User: I have a 65-residue minibinder modelled against a bacterial acyltransferase, and I want to learn what makes it better or worse.
Target sequence: MKEIMRNIKRMIKKLLGLDKFSVEALRRRGVIIGENCSINTEYIDWGHGFLVSMGNNVTIAVNAMILTHDASTKPFLNYSKVGKVEIGNDVFIGAGAVILPGVKIGNRVVIGAGSIVSKDIPDNSVVVGNPAKIIGTLDSYLEKNRNMMRDVPIYNTYWTKKTDEEKKMMIDTLSNHKYGFDI
Starting binder: SPNDTPAQRQYKRHFKKNLAELLALIAAFLKKASLKSPEDVEDIRFIAKAVGLIYAKIQREGLLD

Structure prediction before any mutation:
């Protein structure tokens, strides 16, 4: 009963447009967003959000910025630069990354945390840095990590469901490994 | 509406999906609710008011057109 009512309240907020930070709020502002997207930043250009599009299975991490507008020329030329940002399918944009106006990101792309992306990114790429540079293919990155998964801890309880005992176990087992993998 | 932009059509599609999910949740709540429970009666009043606001939004914005 309490969980059902909590879910009802969440859905009411969504339908009434009272959720300020959601995929539905962005669609309401004209952003084309495909299915199964997770948008964890509020820094999508509010005034020009209609210039942003993304496909399916896109994750945008905390504090990432999607910029369609650059006012650096405004004080001198009386005009701001604007450009579309187009994001394909199966894209991960890391925490604190910045996507500049006019950038097209292809399919199957990982953008490392804190990267500054000023140029188009082809399909099947991993990019990092400021300015962002391609450091390899997504296929190669995934294969390396898949191989690593054989030798490190694997945790199969979703983070909202972890018990205190499971959290303590994770702390203890990660004392022997630089990292592990979590579901 | 034939004059909707692609973004507006997408938004309405998702609105309809979310509305259907809300109605399913309300139905599940009402199946278990008791009119002898003051808390459940209060929750029913909250839901009724919210549904009224959602209906008004649908009419104002043509969200089911």
């Amino acid at each position: 009963m309490k969980e059902i009512m909590r879910n009802i309240k969440r859905m009411i907020k969504k339908l009434l447009g009272l959720d300020k930070f959601s995929v539905e709020a962005l669609r309401r502002r004209g952003v084309i967003i495909g299915e199964n997207c997770s948008i964890n930043t509020e820094y999508i250009d509010w005034g020009h959000g209609f210039l942003v599009s993304m496909g399916n299975n896109v994750t945008i991490a905390v504090n990432a910025m999607i910029l369609t507008h650059d006012a650096s020329t405004k004080p001198f030329l009386n005009y701001s630069k604007v450009g579309k940002v187009e994001i394909g399918n199966d894209v991960f944009i890391g925490a604190g990354a910045v996507i500049l106006p006019g950038v097209k990101i292809g399919n199957r792309v990982v953008i490392g945390a804190g990267s500054i992306v000023s140029k188009d990114i082809p399909d099947n790429s991993v990019v990092v840095g400021n300015p962002a540079k391609i450091i390899g293919t997504l296929d190669s990155y995934l294969e390396k990590n898949r191989n690593m998964m054989r030798d490190v801890p694997i945790y199969n309880t979703y983070w909202t469901k972890k018990t205190d005992e499971e959290k303590k176990m994770m702390i203890d087992t990660l004392s022997n490994h630089k990292y592990g993998f979590d579901i | 509406s034939p004059n909707d932009t692609p973004a507006q059509r997408q938004y309405k599609r998702h609105f309809k999906k979310n509305l259907a999910e809300l109605l399913a949740l309300i139905a599940a709540f009402l199946k278990k609710a008791s009119l002898k429970s003051p808390e459940d009666v209060e929750d029913i009043r909250f839901i009724a008011k919210a549904v009224g606001l959602i209906y008004a939004k649908i009419q104002r914005e043509g969200l089911l057109d």
How does the starting design sit?

Model: It lays two helices against the target's N-terminal region. The binder's first helix does most of the work. L22, L25, I26 and F29 rest on a greasy stripe of the target's first helix, formed by I4, M5, I8, M11, I12 and L15. Nearer its start, Q10, Y11 and H14 meet a more polar area around the target's R27, R28, I33 and E35. The binder's second helix adds F46, I47, I54 and K57, which reach target residues from M5 to L16. Poses and binding effects here are computed, not measured, and may be mistaken.

User: Start with Q10→N. Q10 lies against the target's R27 and hydrogen-bonds to the backbone of I33. What does a shorter amide do?

Model: It outperforms the starting design in silico, so N10 is carried forward. The side chain keeps its hydrogen bond to the I33 backbone, but now rests on the target's I32 instead of R27. Elsewhere, the binder's K17 gains a salt bridge with the target's E35. A plausible reading is that the shorter side chain keeps the useful polar group while fitting closer to the loop.

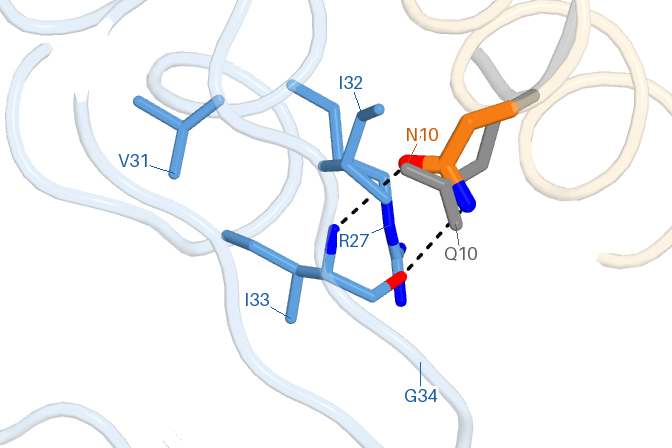
Close-up of the Q10→N edit, with the old side chain in gray, the new one in orange and the target's R27, V31, I32, I33 and G34 in blue. Dashes in these pictures mark polar contacts in a single prediction; the description keeps to bonds found in a majority of the models.

User: Next, H14→F + F29→I + E61→I. H14 hydrogen-bonds to the target's R27 and E35, F29 sits on M1, I4, M5 and I8, and E61 pairs with R28.

Model: This variant is strongly disfavored by the calculation, and the running best stands. I29 still touches all four of its old neighbors. F14, however, loses both hydrogen bonds and lies against the target's K14, while I61 has no steady contact. N10 also loses its hold on the loop. Swapping polar and charged groups for greasy ones beside charged target residues probably hurts, but the three edits can't be separated.

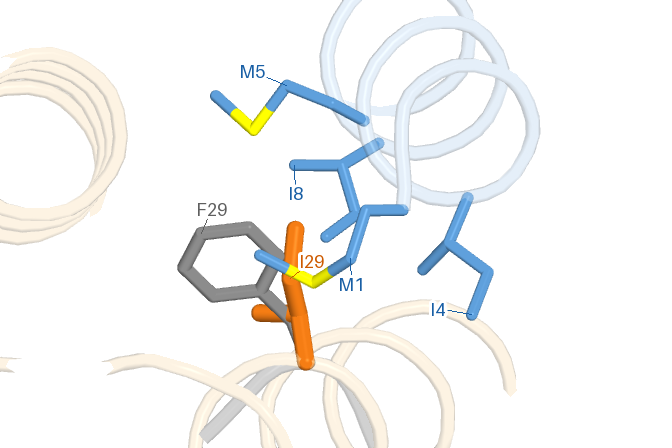
Close-up of the F29→I edit beside the target's M1, I4, M5 and I8.

User: What about R13→Y + L22→F + D43→N? R13 has no steady target contact, L22 is in the middle of the greasy stripe, and D43 touches M5.

Model: Predicted affinity is higher than for the running best, and all three edits are kept. Y13 gains a hydrogen bond to the target's E35. F22 covers the same four residues as L22 did: I8, M11, I12 and L15. N43 still touches M5, now without a negative charge. An aromatic ring suits that oily patch, which may help, though the gain belongs to the set rather than to any one edit.

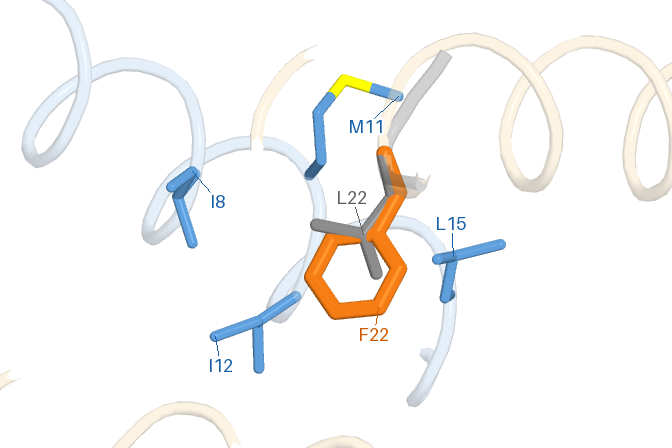
Close-up of the L22→F edit beside the target's I8, M11, I12 and L15.

User: Now F15→Y + F29→L + A33→F. F15 rests on the target's L15, F29 on the far end of the stripe, and A33, in a loop, only grazes M1.

Model: The calculation sees essentially no change, so none of these is adopted. Y15 adds a hydrogen bond to the L15 backbone, L29 gives up M5 but keeps M1, I4 and I8, and F33 does no more than A33 did. Away from the edits, K57 loses its own hydrogen bond to the L15 backbone. Small gains and losses may simply offset one another.

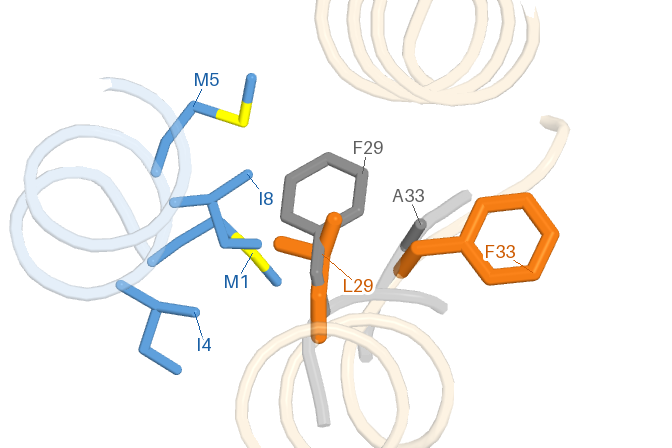
Close-up of the F29→L and A33→F edits near the target's M1, I4, M5 and I8.

User: Take N18→D alone. N18 lies over the target's M11 and L15, with K14 and E24 in the neighborhood.

Model: It scores level with the running best, which keeps N18. D18 holds on to M11 and L15 and forms a salt bridge with the target's K14, but its negative charge also sits close to E24. Attraction to one and repulsion from the other could plausibly cancel.

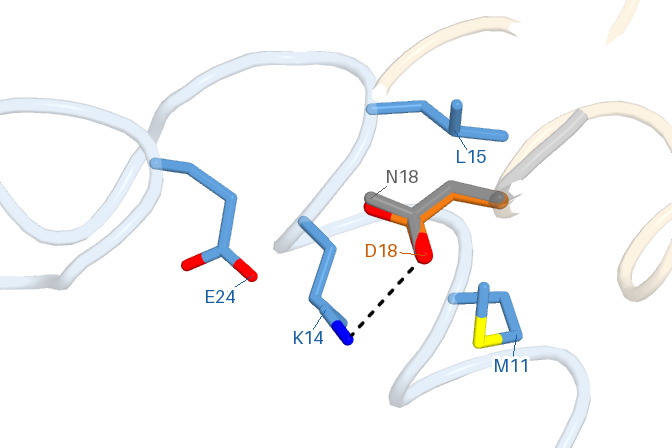
Close-up of the N18→D edit among the target's M11, K14, L15 and E24.

User: Then a trimming variant: L25→A + E39→A + F46→A. L25 touches N7 and I8, E39 is at the fringe near K2, and F46 covers M5, K9 and I12.

Model: Predicted binding is about the same, and the running best is unchanged. A25 still reaches I8 and picks up M11 in place of N7, whereas A39 and A46 have no steady target contact. Losing F46's contacts would be expected to cost something, so the contacts don't explain this result.

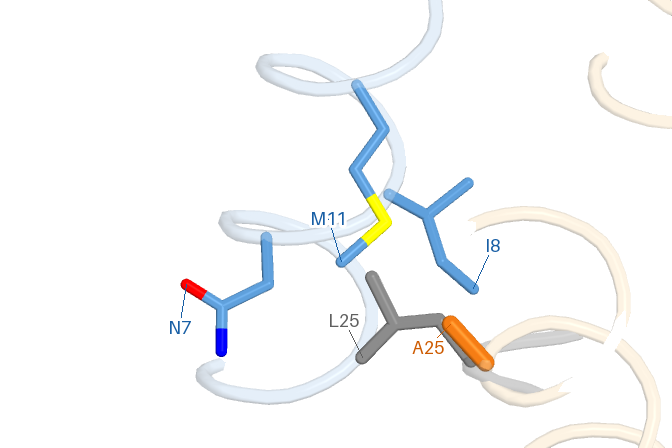
Close-up of the L25→A edit beside the target's N7, I8 and M11.

User: How about F22→R + F29→V + F46→Q, which changes three aromatic residues facing the stripe?

Model: It falls far below the running best in the predictions and is dropped. R22 finds a salt bridge with the target's E24, but it also sits near the like-charged K14 and loses I8 and I12. V29 keeps only I8, and Q46 has just a slight touch on K9. Placing charge and polarity on a greasy surface is the likely problem, though the variant doesn't show which edit matters most.

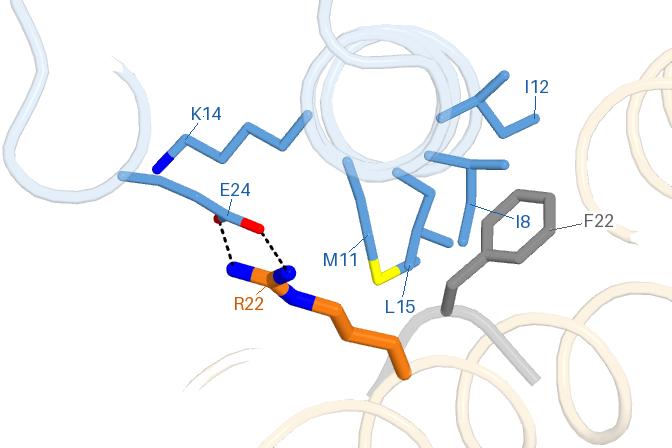
Close-up of the F22→R edit among the target's I8, M11, I12, K14, L15 and E24.

User: Try I54→T. I54 is on the second helix, against the target's L15 and L16.

Model: This single edit is favored by the calculation, and T54 joins the running best. That is surprising from its own contacts, since threonine only brushes I12 and L15. Elsewhere, the binder's Y11 gains contact with the target's E24, including a hydrogen bond, and N18 reaches K14. Threonine's smaller, more polar side chain may suit this spot, but the contacts don't settle it.

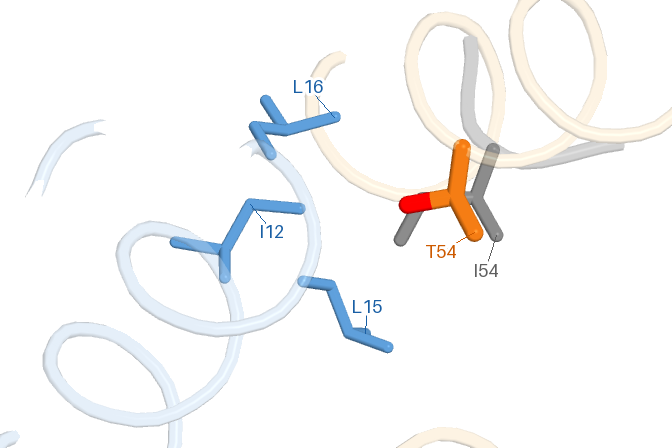
Close-up of the I54→T edit near the target's I12, L15 and L16.

User: One turn along is K57, which lies over L15 and L16 and pairs with E24, though R28 is close too. What does K57→V do?

Model: It is predicted to impair binding, so K57 stays. V57 barely reaches L15 and L16 and cannot pair with E24. Y11 loses its contact with E24 as well. The likely reason is that lysine offers both a long greasy stem and a positive charge, and valine supplies neither.

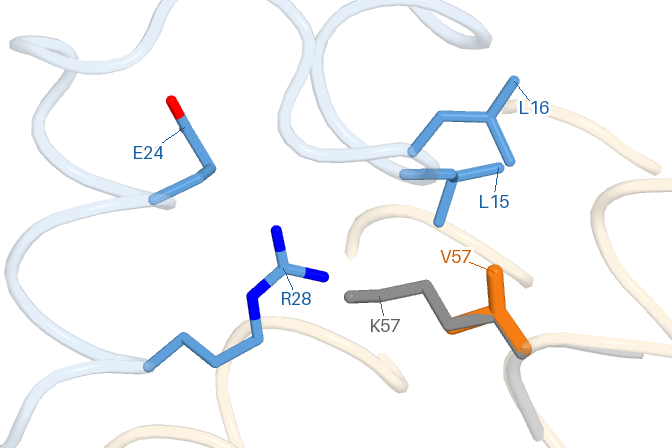
Close-up of the K57→V edit near the target's L15, L16, E24 and R28.

User: Next is E21→H + A33→G + E61→T. E21 touches the target's M11, A33 grazes M1, and E61 forms a salt bridge with R28.

Model: It underperforms badly in silico, and the running best holds. The model doesn't settle on a trustworthy placement for this variant, so its new contacts can't be read. Threonine can't replace the charge that E61 offers R28, which may contribute, but nothing here isolates that edit.

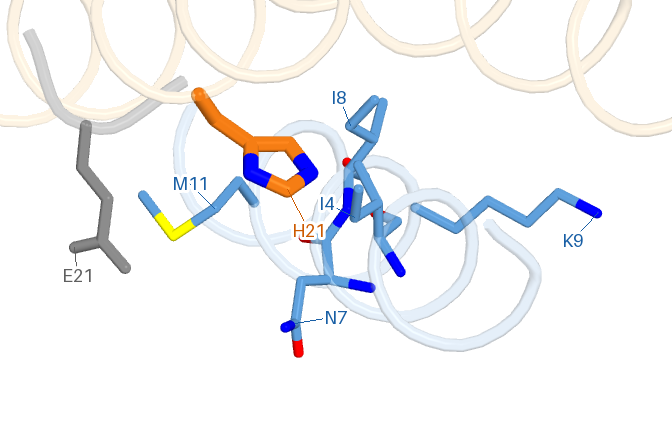
Close-up of the E21→H edit, laid onto the earlier pose, near the target's I4, N7, I8, K9 and M11.

User: G52 touches nothing on the target. Is G52→A harmless?

Model: No, it scores below the running best, and G52 is retained. A52 makes no steady target contact either. Y11 and K57 both lose their links to the target's E24, while L19, F22 and F46 gain greasy contacts. This mixed picture doesn't explain the drop.

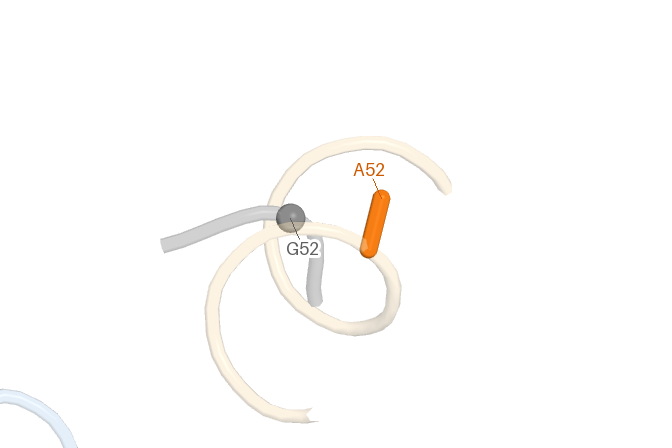
Close-up of the G52→A edit, where no target residue is close enough to be drawn.

User: Now P6→E + Y11→F + E61→D. P6 grazes I32, Y11 lies along E24, R27 and R28 with a hydrogen bond to E24, and E61 pairs with R28.

Model: Predicted affinity is much lower, and all three edits are left out. E6 rests on the target's I32, F11 keeps R27 and R28 but loses E24, and D61 has no steady contact. Removing tyrosine's hydroxyl takes away a polar partner for E24, a possible contributor, but the set alone can't assign blame.

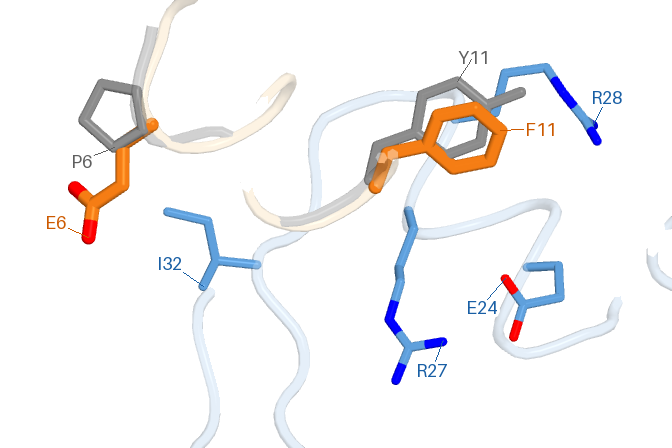
Close-up of the Y11→F and P6→E edits near the target's E24, R27, R28 and I32.

User: Can E61→D by itself account for that?

Model: Apparently not: alone, it leaves predicted binding about where it was. The running best keeps E61. D61 still forms the salt bridge with the target's R28, though it no longer packs against it. The negative charge is preserved, which fits the flat result. The earlier drop therefore points to P6→E, Y11→F or the combination.

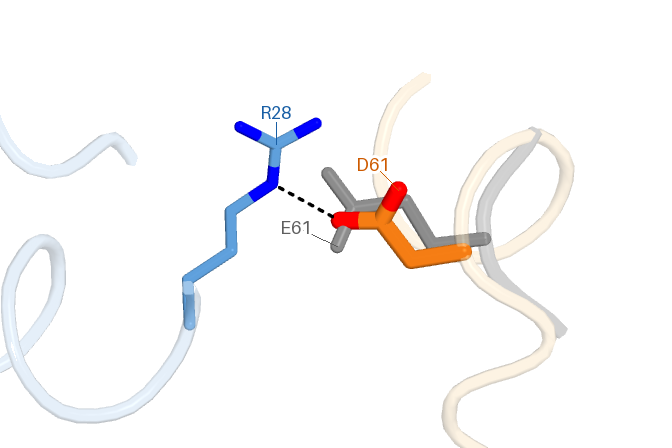
Close-up of the E61→D edit beside the target's R28.

User: What of N10→W + Y11→R + L25→M? N10 holds the I33 backbone, Y11 meets E24, R27 and R28, and L25 touches N7 and I8.

Model: It is heavily disfavored by the calculation, and the running best remains. The whole pose shifts. W10 now lies on the target's Y43, M65 and L67, R11 touches M65, and the hydrogen bonds from N10 and Y11 are gone. M25 keeps its neighbors and adds M11. Tryptophan is probably too bulky for asparagine's place, but R11 brings its own change, so the cause stays shared.

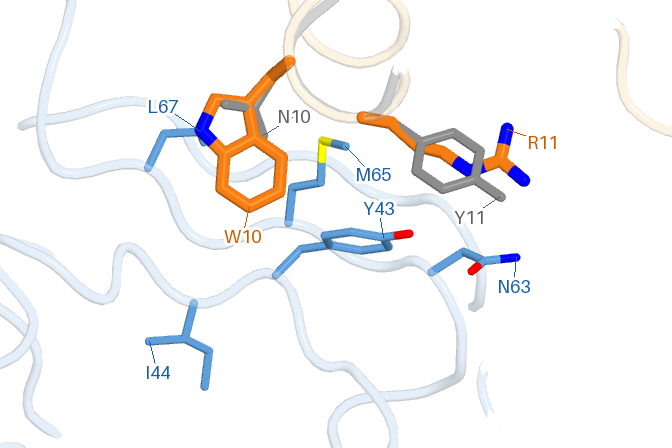
Close-up of the N10→W and Y11→R edits near the target's Y43, I44, N63, M65 and L67.

User: And F29→W, a larger aromatic at the far end of the stripe?

Model: The prediction barely moves, so F29 is kept. W29 still covers M1, I4 and M5 and adds I8. Meanwhile, Y11 loses its hydrogen bond to E24, and K57 its salt bridge with the same residue. The extra greasy contact may make up for those losses.

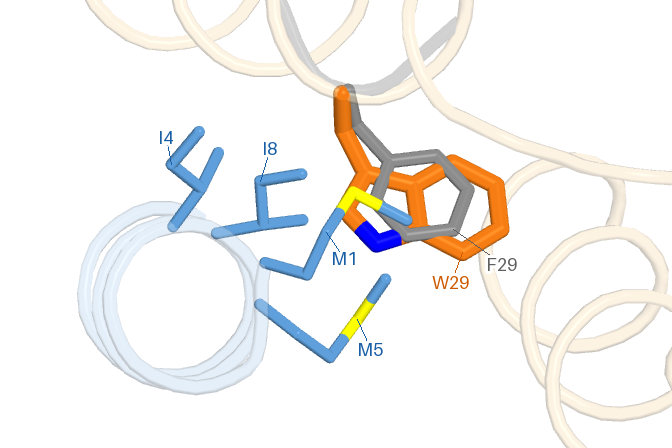
Close-up of the F29→W edit beside the target's M1, I4, M5 and I8.

User: So which design comes out on top, and what does it carry?

Model: The best is the I54→T variant, which combines Q10→N, R13→Y, L22→F, D43→N and I54→T. It scores far above the starting design in silico.
Final binder: SPNDTPAQRNYKYHFKKNLAEFLALIAAFLKKASLKSPEDVENIRFIAKAVGLTYAKIQREGLLD

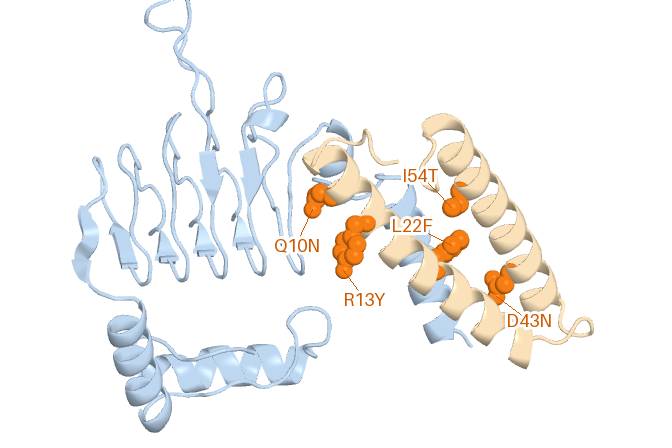
The whole final complex, with the target in pale blue, the binder in pale orange and the side chains that differ from the start as orange spheres.

User: What does this target want from a binder, then?

Model: The predictions favor a greasy first helix along the target's I4-to-L15 stripe, with polar groups at its ends. Position 22 wants a large hydrophobic side chain: phenylalanine came in with a winning set, arginine with a losing one. Position 29 accepts tryptophan, and leucine did no harm within its set; isoleucine and valine appear only in losing sets, so they remain doubtful.

At the loop, position 10 favors a small amide that can hold the I33 backbone. Keeping Y11 and H14 looks prudent, since their replacements appear only in losing groups. On the second helix, K57 is worth keeping for its length and charge, threonine is favored at 54, and G52 should stay even though its role is unclear. Position 61 seems to need only a negative charge, as aspartate does about as well as glutamate.

Some places are forgiving: N18 tolerates aspartate, and trimming L25 and F46 to alanine, together with E39, costs nothing in the predictions. What to avoid is charge in the middle of the stripe, greasy side chains where the target offers charged partners, and bulk at position 10, though the evidence for each comes from grouped edits.